# Side-chain replacements in a minibinder against a YlbF family regulator

The target, a bacterial YlbF family regulator: MSDSEMKEAIKEFADKIMASDTYKEYLYQREKIKKQPELYDKVNEFRQRNFELQNETDGEDLFDRMDAFEKEYEKFRENPLVDDFLRAELSFCRLMQEVDLLLAQAIDFEL

The starting design, a helical minibinder of 91 residues: SFSALDLIILLFIAAAIFQFIAGEPDPSVAKKQAEKYAKKDISPELKEIINRYIEILDEIKDGVSKKDDKEFQEANDKLFDLLQEILKKLS

Predicted structure:
Amino acid sequence: MSDSEMKEAIKEFADKIMASDTYKEYLYQREKIKKQPELYDKVNEFRQRNFELQNETDGEDLFDRMDAFEKEYEKFRENPLVDDFLRAELSFCRLMQEVDLLLAQAIDFEL
Amino acid sequence: SFSALDLIILLFIAAAIFQFIAGEPDPSVAKKQAEKYAKKDISPELKEIINRYIEILDEIKDGVSKKDDKEFQEANDKLFDLLQEILKKLS
Repeated sequence: MSDSEMKEAIKEFADKIMASDTYKEYLYQREKIKKQPELYDKVNEFRQRNFELQNETDGEDLFDRMDAFEKEYEKFRENPLVDDFLRAELSFCRLMQEVDLLLAQAIDFEL
Repeated sequence: SFSALDLIILLFIAAAIFQFIAGEPDPSVAKKQAEKYAKKDISPELKEIINRYIEILDEIKDGVSKKDDKEFQEANDKLFDLLQEILKKLS
């Protein structure tokens, strides 16, 4: 396979990802929730707090704070606009994780 | 002009950005991996994209460290915009 043929194959693969229902649903749900800026802001606040908790090193009360965060997050997700967005986002993330793993295995490329 | 190596790295960066956006992020791990890509024999255009990616990851860490919700949100929006740019370059 020539270098030119390899480049076209990679581009076609990227085009199929962008044409997927999963990617299109993610974009749709993202635009939809951004029209509710108070909800979108709260999603980002939960992301930031989750990030802060993941970067804390230890402490026995860390599990209690993480548990409280999860309960608050689950209650926030009772809003269907929030839940639909987060589910679409996770689905696309999982697709891209599979792409990442399959490409790394097939190409023997050090990451 | 992107080489085949450039395009493969762009695809890996796009995948890393999507995984980051979905809320299981470690910007230190992502940054370390991006620095490894920058050392490979890649085009100057891709090196610039990687540098912008690293800058955004640093902004995300800074926003979390300072508890600055606006900086955090803006950096994540920049990350999405960079993703869209990368996907356009791949198409």

The site is largely helical. Helix 1 of the binder lies along a mostly nonpolar stretch of the target that includes Ile10, Phe13, Met96, Leu103 and the loop residue Phe109. Helix 4 meets a more mixed surface bearing target Tyr26, Leu27, Arg30, Tyr40 and Gln48, while helices 2 and 3 reach target Phe51.

All structures and binding outcomes here are computed predictions about the interface, untested by experiment. Each step makes one or more replacements in the incumbent, the best design so far, and is carried forward only if it improves on it.

## 1. I21R

Binder Ile21, in helix 1, hydrogen-bonds through its backbone to target Arg47. Relative to the incumbent, I21R is predicted to make a poorer binder. The arginine gains a hydrogen bond to target Tyr26 and a salt bridge with Glu89, but lies near the target's Arg30 and Arg47, whose repulsion probably outweighs those gains.

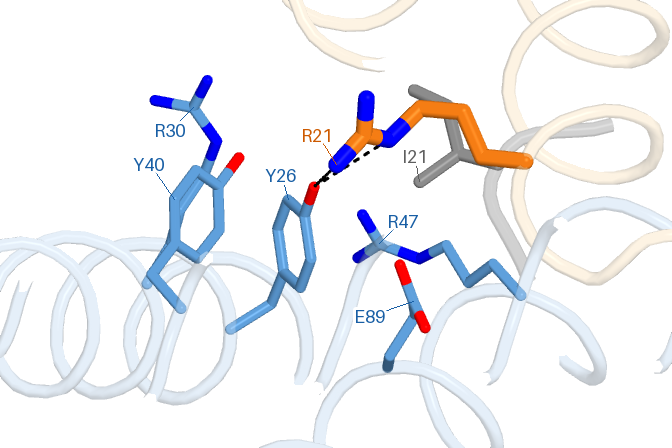
I21R, with the old side chain in gray, the new one in orange, and target Tyr26, Arg30, Arg47 and Glu89 in blue. Here and below, any dashes link polar atoms that lie close in one sampled model; the text counts only contacts that most of the models share.

## 2. V64A

Binder Val64, in helix 3, rests against target Phe51 and Glu52. If the binder takes on V64A, its engagement will likely be preserved. Alanine keeps only the Phe51 contact, suggesting that the touch on Glu52 contributes little.

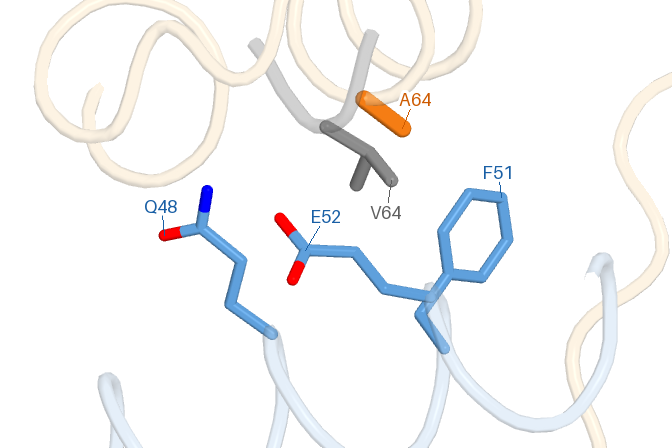
V64A beside target Gln48, Phe51 and Glu52.

## 3. F80L

Binder Phe80, in helix 4, lies across target Tyr26, Leu27 and Arg30. The F80L variant is modelled to bind far less tightly than the incumbent. Leucine retains only Arg30, and a new salt bridge from binder Asp81 to that residue does not compensate. A short, branched side chain apparently cannot cover the surface that the ring spans.

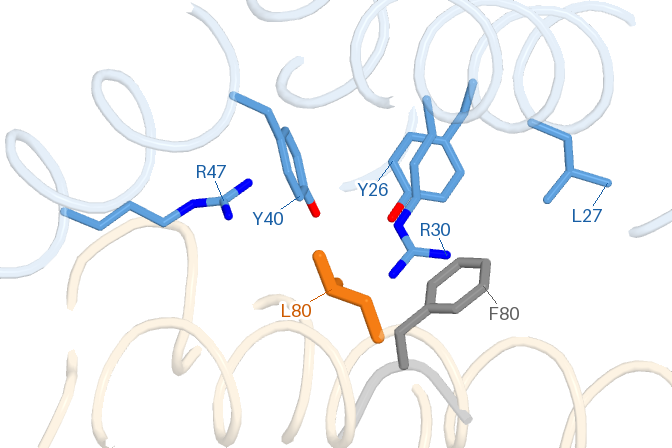
F80L with target Tyr26, Leu27 and Arg30.

## 4. L11F

Binder Leu11, in helix 1, contacts target Phe13 and Leu103. The predicted affinity of the L11F variant is lower than the incumbent's. The ring keeps both partners and adds target Ile17, Met96 and Val99, so contacts alone do not explain the loss; crowding in this background is one possibility.

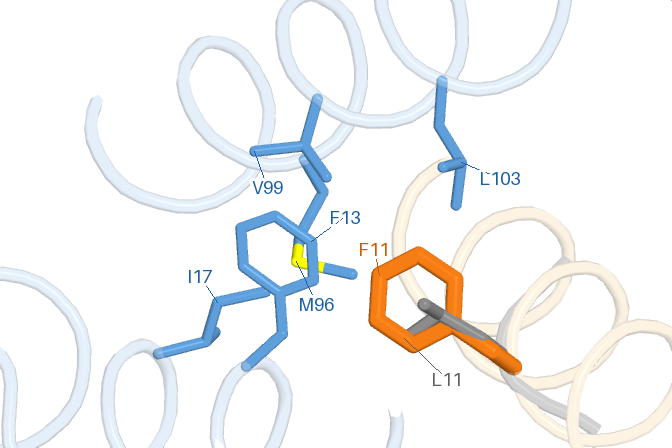
L11F among target Phe13, Ile17, Met96, Val99 and Leu103.

## 5. F2I

Binder Phe2, in the opening loop, forms a backbone hydrogen bond to target Lys7. F2I is predicted to make an equivalent binder. The bond persists, as is reasonable for an interaction that does not use the side chain.

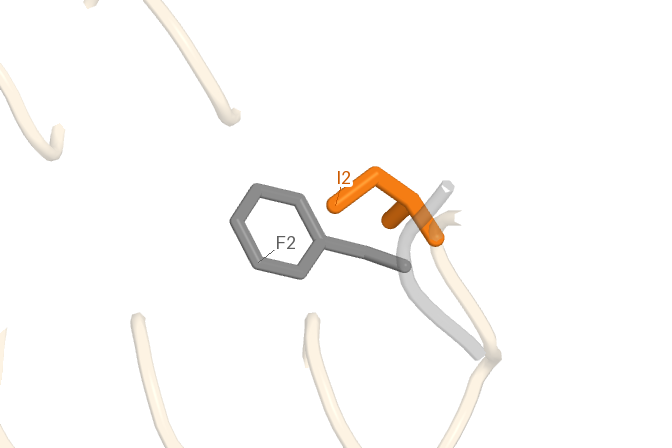
F2I, with no target residue near enough to be drawn.

## 6. F80I

This replacement puts isoleucine in place of the binder ring that covers target Tyr26, Leu27 and Arg30. With F80I, engagement is expected to be impaired. Isoleucine holds Tyr26 and Arg30 but loses Leu27. Keeping Tyr26 may explain why the penalty is smaller than with leucine.

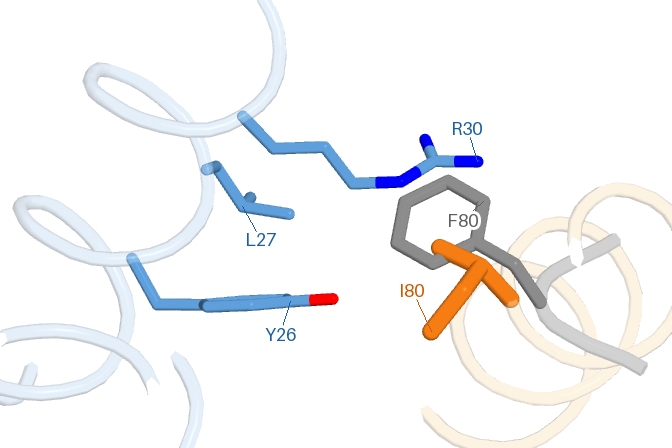
F80I against target Tyr26, Leu27 and Arg30.

## 7. F12Y

Binder Phe12, in helix 1, sits among target Asp100, Leu103, Ala104, Phe109 and Leu111. The F12Y complex is computed to be about as tight as the incumbent's. Tyrosine gives up Ala104 and Phe109 but keeps the rest, and its ring presumably supplies enough of the original packing.

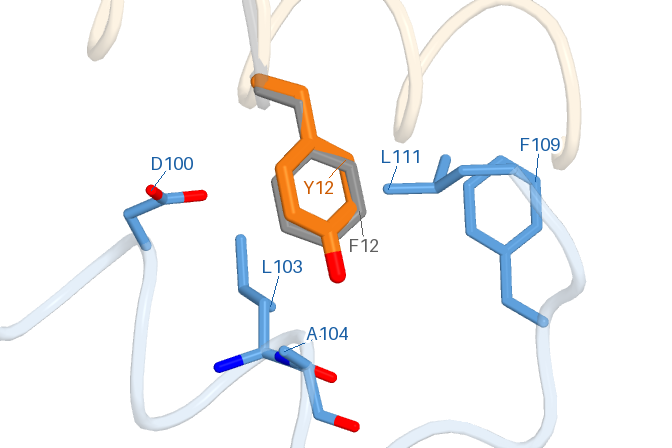
F12Y with target Asp100, Leu103, Ala104, Phe109 and Leu111.

## 8. F18L, D77N and F80M

Binder Phe18, in helix 1, contacts target Tyr23, Phe92 and Met96. In helix 4, binder Asp77 forms a salt bridge with target Arg30 and a hydrogen bond to Tyr40, while binder Phe80 covers target Tyr26, Leu27 and Arg30. With F18L, D77N and F80M together, predicted affinity is about the same.

Leu18 meets target Phe92, Cys93 and Met96, Asn77 and Met80 only graze the target, and binder Asn76 gains a hydrogen bond to target Asn44. Flexible methionine may fit where branched residues do not, or the other changes may compensate; the contacts do not settle this.

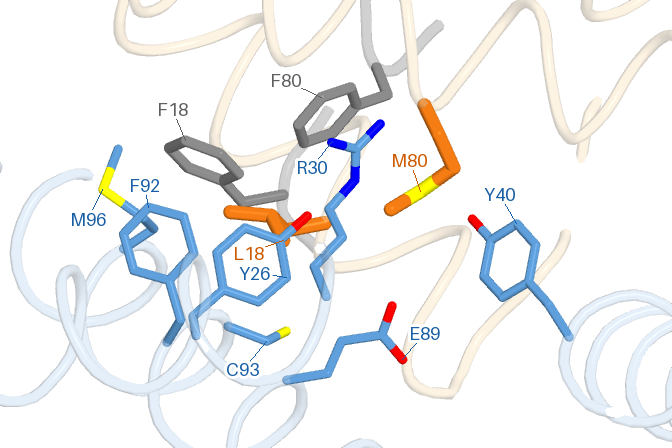
F18L and F80M with target Tyr26, Arg30, Phe92, Cys93 and Met96.

## 9. D69R

Binder Asp69, in helix 4, has only marginal contact with target Gln48. Relative to the incumbent, D69R is predicted to make a better binder, and it is carried forward. Arginine lies against target Glu45. Removing a negative charge near this acidic residue, while adding contact with it, is a plausible source of the gain.

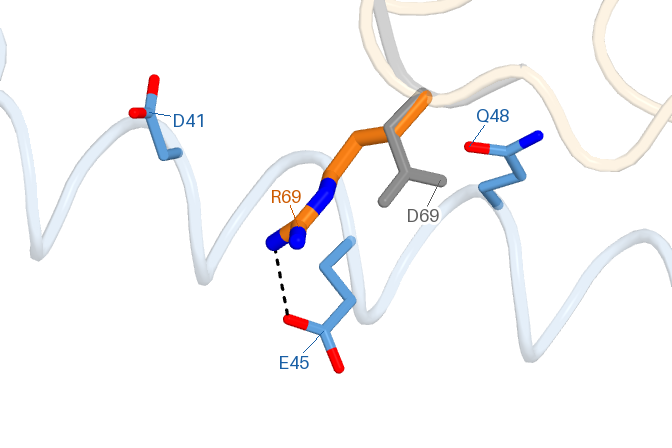
D69R near target Asp41, Glu45 and Gln48.

## 10. F20V

Binder Phe20, in helix 1, has no lasting contact with the target. If the binder takes on F20V, its engagement is expected to be enhanced, and this variant becomes the incumbent. Valine merely brushes target Phe51. Among other shifts, the backbone of binder Asp68 gains a hydrogen bond to target Gln48, and binder Gln33 loses its bond to target Leu111. The benefit may be indirect, with the smaller residue letting the binder settle differently.

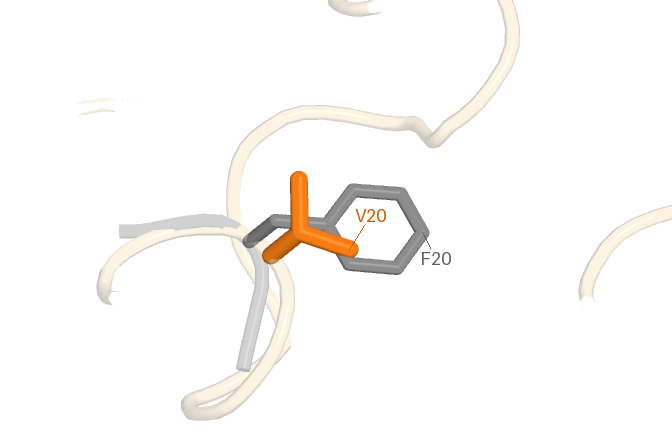
F20V, with no target residue within drawing distance.

## 11. I8P, F18M and P25I

In helix 1, binder Ile8 contacts target Ile10 and Ile107, and binder Phe18 now meets target Tyr26, Glu89, Phe92, Cys93 and Met96. The binder's loop residue Pro25 skims target Phe51. The variant with I8P, F18M and P25I is modelled to bind more tightly, and all three replacements are kept.

Pro8 rests on target Leu103 and Ile107, binder Met18 retains target Tyr26, Phe92 and Cys93, and Ile25 stays peripheral. Shifted contacts at binder Ala4 and Ala15 suggest that helix 1 reseats, but no single replacement can be credited.

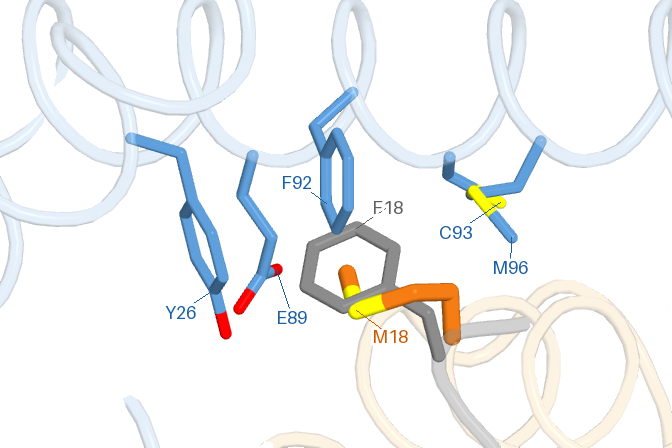
F18M among target Tyr26, Glu89, Phe92, Cys93 and Met96.

## 12. Q19L

Binder Gln19, in helix 1, touches target Cys93 and Gln97 and hydrogen-bonds to the latter. The computed affinity of the Q19L variant is essentially unchanged. Leucine keeps both neighbours without the bond, which may be worth little in competition with water.

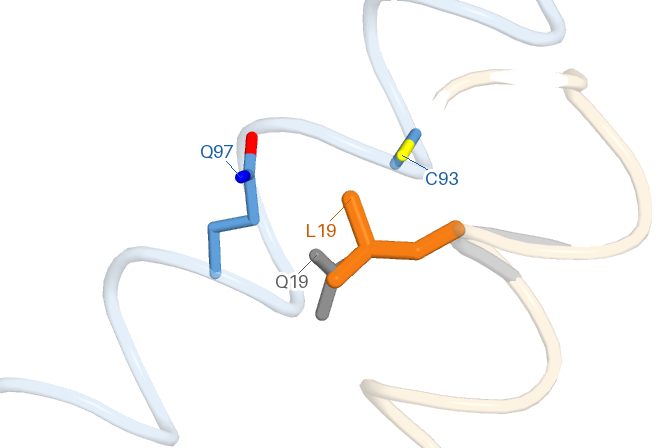
Q19L beside target Cys93 and Gln97.

## 13. F2Y, I9F and A22V

Binder Phe2 now only grazes target Lys7. In helix 1, binder Ile9 contacts target Phe109, and binder Ala22 contacts target Glu89 and Cys93. Together, F2Y, I9F and A22V are predicted to make an equivalent binder. Tyr2 lies against target Lys7 and Ile10, with a backbone hydrogen bond to the former, while Phe9 and Val22 keep their predecessors' partners. The added bulk seems to bring no net benefit, though opposing effects could cancel.

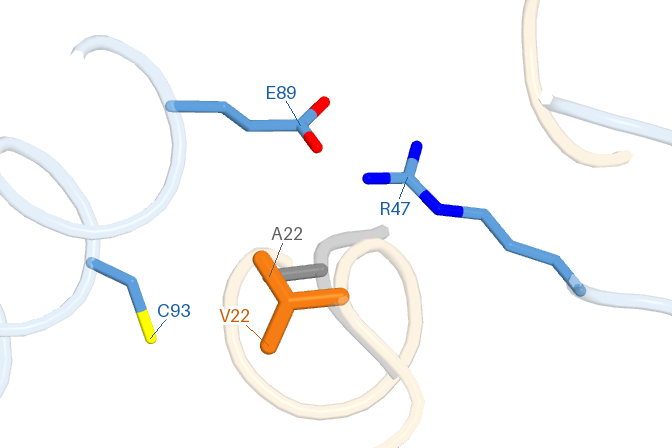
A22V with target Arg47, Glu89 and Cys93.

## 14. L11F

In the present incumbent, binder Leu11 contacts target Ile10, Phe13 and Leu103. With L11F, engagement is expected to be preserved. The ring additionally reaches target Ala14, Ile17 and Val99, while binder Pro8 loses target Leu103. The contrast with step 4 suggests that the intervening replacements help accommodate a ring without making it advantageous.

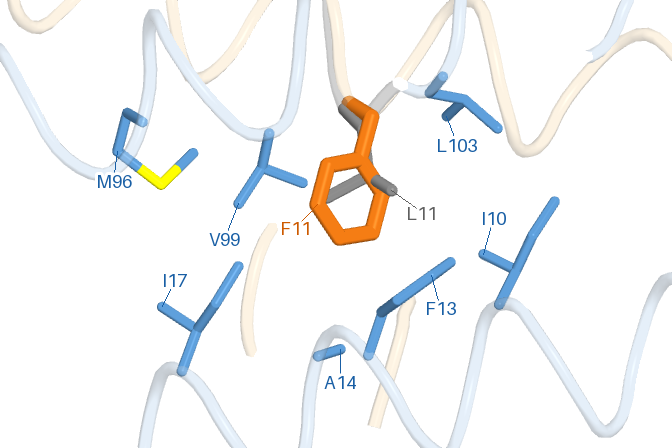
L11F among target Ile10, Phe13, Ala14, Ile17, Val99 and Leu103.

## 15. L83Q

Binder Leu83, in helix 4, makes glancing contact with target Phe92. The L83Q complex is modelled to be about as tight as the incumbent's. Glutamine is equally marginal, which probably explains why its polarity is tolerated.

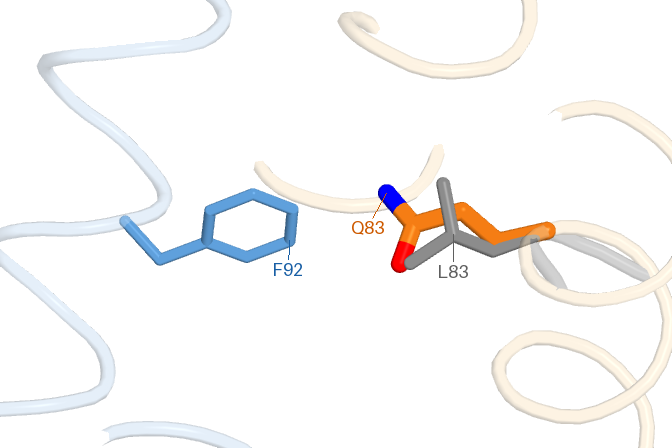
L83Q near target Phe92.

## 16. N76G

Binder Asn76, in helix 4, lightly touches target Asn44 and Arg47. The predicted affinity of the N76G variant is about the same. Glycine makes no persistent contact, and hydrogen bonds from binder Asp68 to target Gln48 and from binder Gln73 to target Asp41 lapse. These polar links appear dispensable.

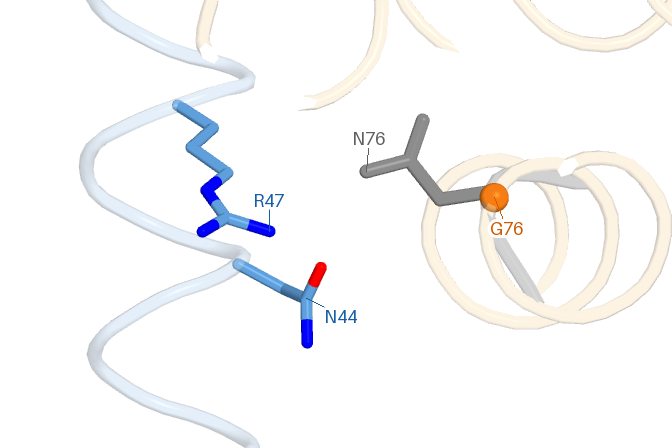
N76G beside target Asn44 and Arg47.

## 17. A22Y, K67R and L87F

Binder Ala22 contacts target Glu89 and Cys93, the binder's loop residue Lys67 meets target Glu52, and binder Leu87, in helix 4, rests on target Met18 and Tyr23. Combined, A22Y, K67R and L87F are predicted to give a binder comparable to the incumbent.

Tyr22 trades Cys93 for target Leu90, Arg67 forms salt bridges with target Glu52 and Glu56, and Phe87 adds target Phe92 and Met96. Losses elsewhere, including the hydrogen bonds from binder Gln19 and Ser91, may offset these gains.

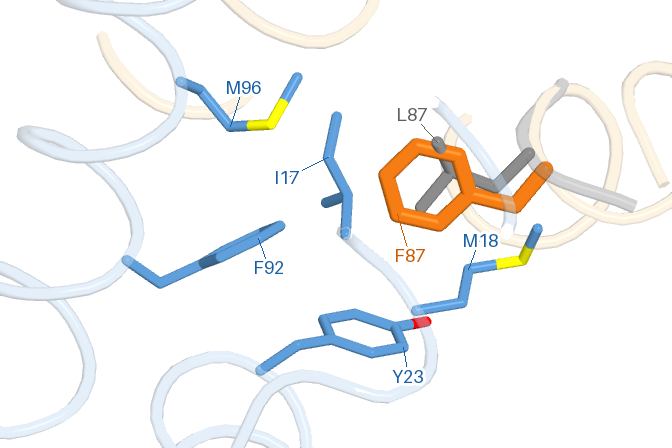
L87F with target Met18, Tyr23, Phe92 and Met96.

## 18. E24M

Binder Glu24, in the loop after helix 1, touches target Leu90 and forms a salt bridge with Arg94. If the binder takes on E24M, its engagement is expected to hold. Methionine contacts target Cys93 instead, perhaps exchanging a charge pair for nonpolar contact of similar worth.

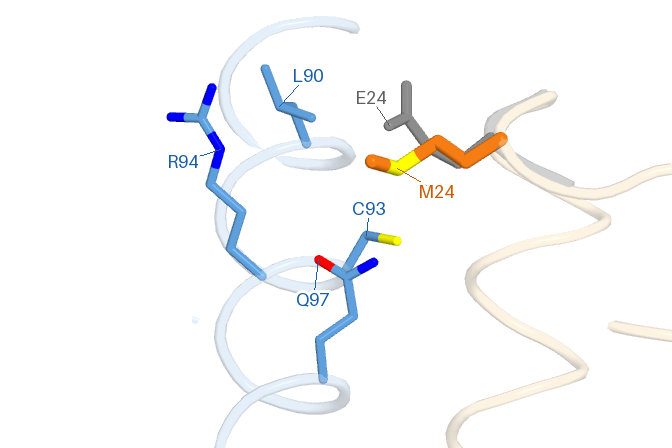
E24M near target Leu90, Cys93, Arg94 and Gln97.

## 19. R69N

Binder Arg69, introduced in step 9, lies against target Glu45. The R69N variant is computed to bind about as tightly as the incumbent, which stays in place. Asparagine keeps that contact and hydrogen-bonds to target Gln48 and the backbone of target Asn44. A positive charge thus seems unnecessary where a neutral polar side chain can engage the same helix.

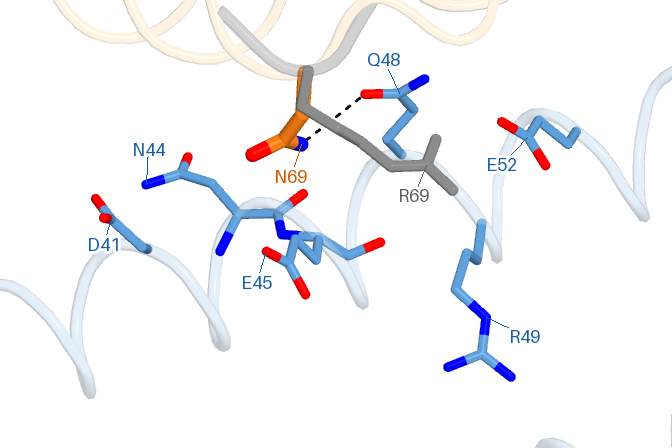
R69N with target Asn44, Glu45 and Gln48.

## The final design

The best design of the series: SFSALDLPILLFIAAAIMQVIAGEIDPSVAKKQAEKYAKKDISPELKEIINRYIEILDEIKDGVSKKDRKEFQEANDKLFDLLQEILKKLS

It carries I8P, F18M, F20V, P25I and D69R. Its interface is modelled with confidence, and it is predicted to bind far better than the starting design.

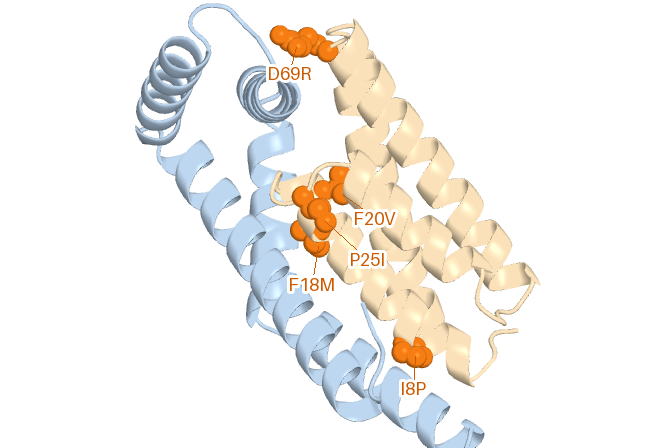
The final complex, with the target in pale blue, the binder in pale orange and the side chains that differ from the start as orange spheres.

## What the target asks of a binder

The predictions favor a nonpolar face on helix 1, with binder positions 8, 11, 12 and 18 covering the target surface around Phe13, Phe92, Leu103 and Ile107. Leucine is the safer choice at 11, where phenylalanine is neutral or harmful depending on background, and either phenylalanine or tyrosine serves at 12. Proline at 8 and methionine at 18 are supported only as a set with isoleucine at 25. At 20, valine is preferred to phenylalanine despite little direct contact.

On helix 4, the predictions favor phenylalanine at binder position 80, spanning target Tyr26, Leu27 and Arg30; methionine is tolerated there in the one combination tried. Binder position 69, facing target Glu45, does better with arginine or asparagine than with aspartate.

The choices to avoid are leucine or isoleucine at 80, aspartate at 69, and arginine at 21, close to the target's own arginines. Extra contacts do not reliably raise predicted affinity, which appears to depend more on the fit of each side chain and the charges around it.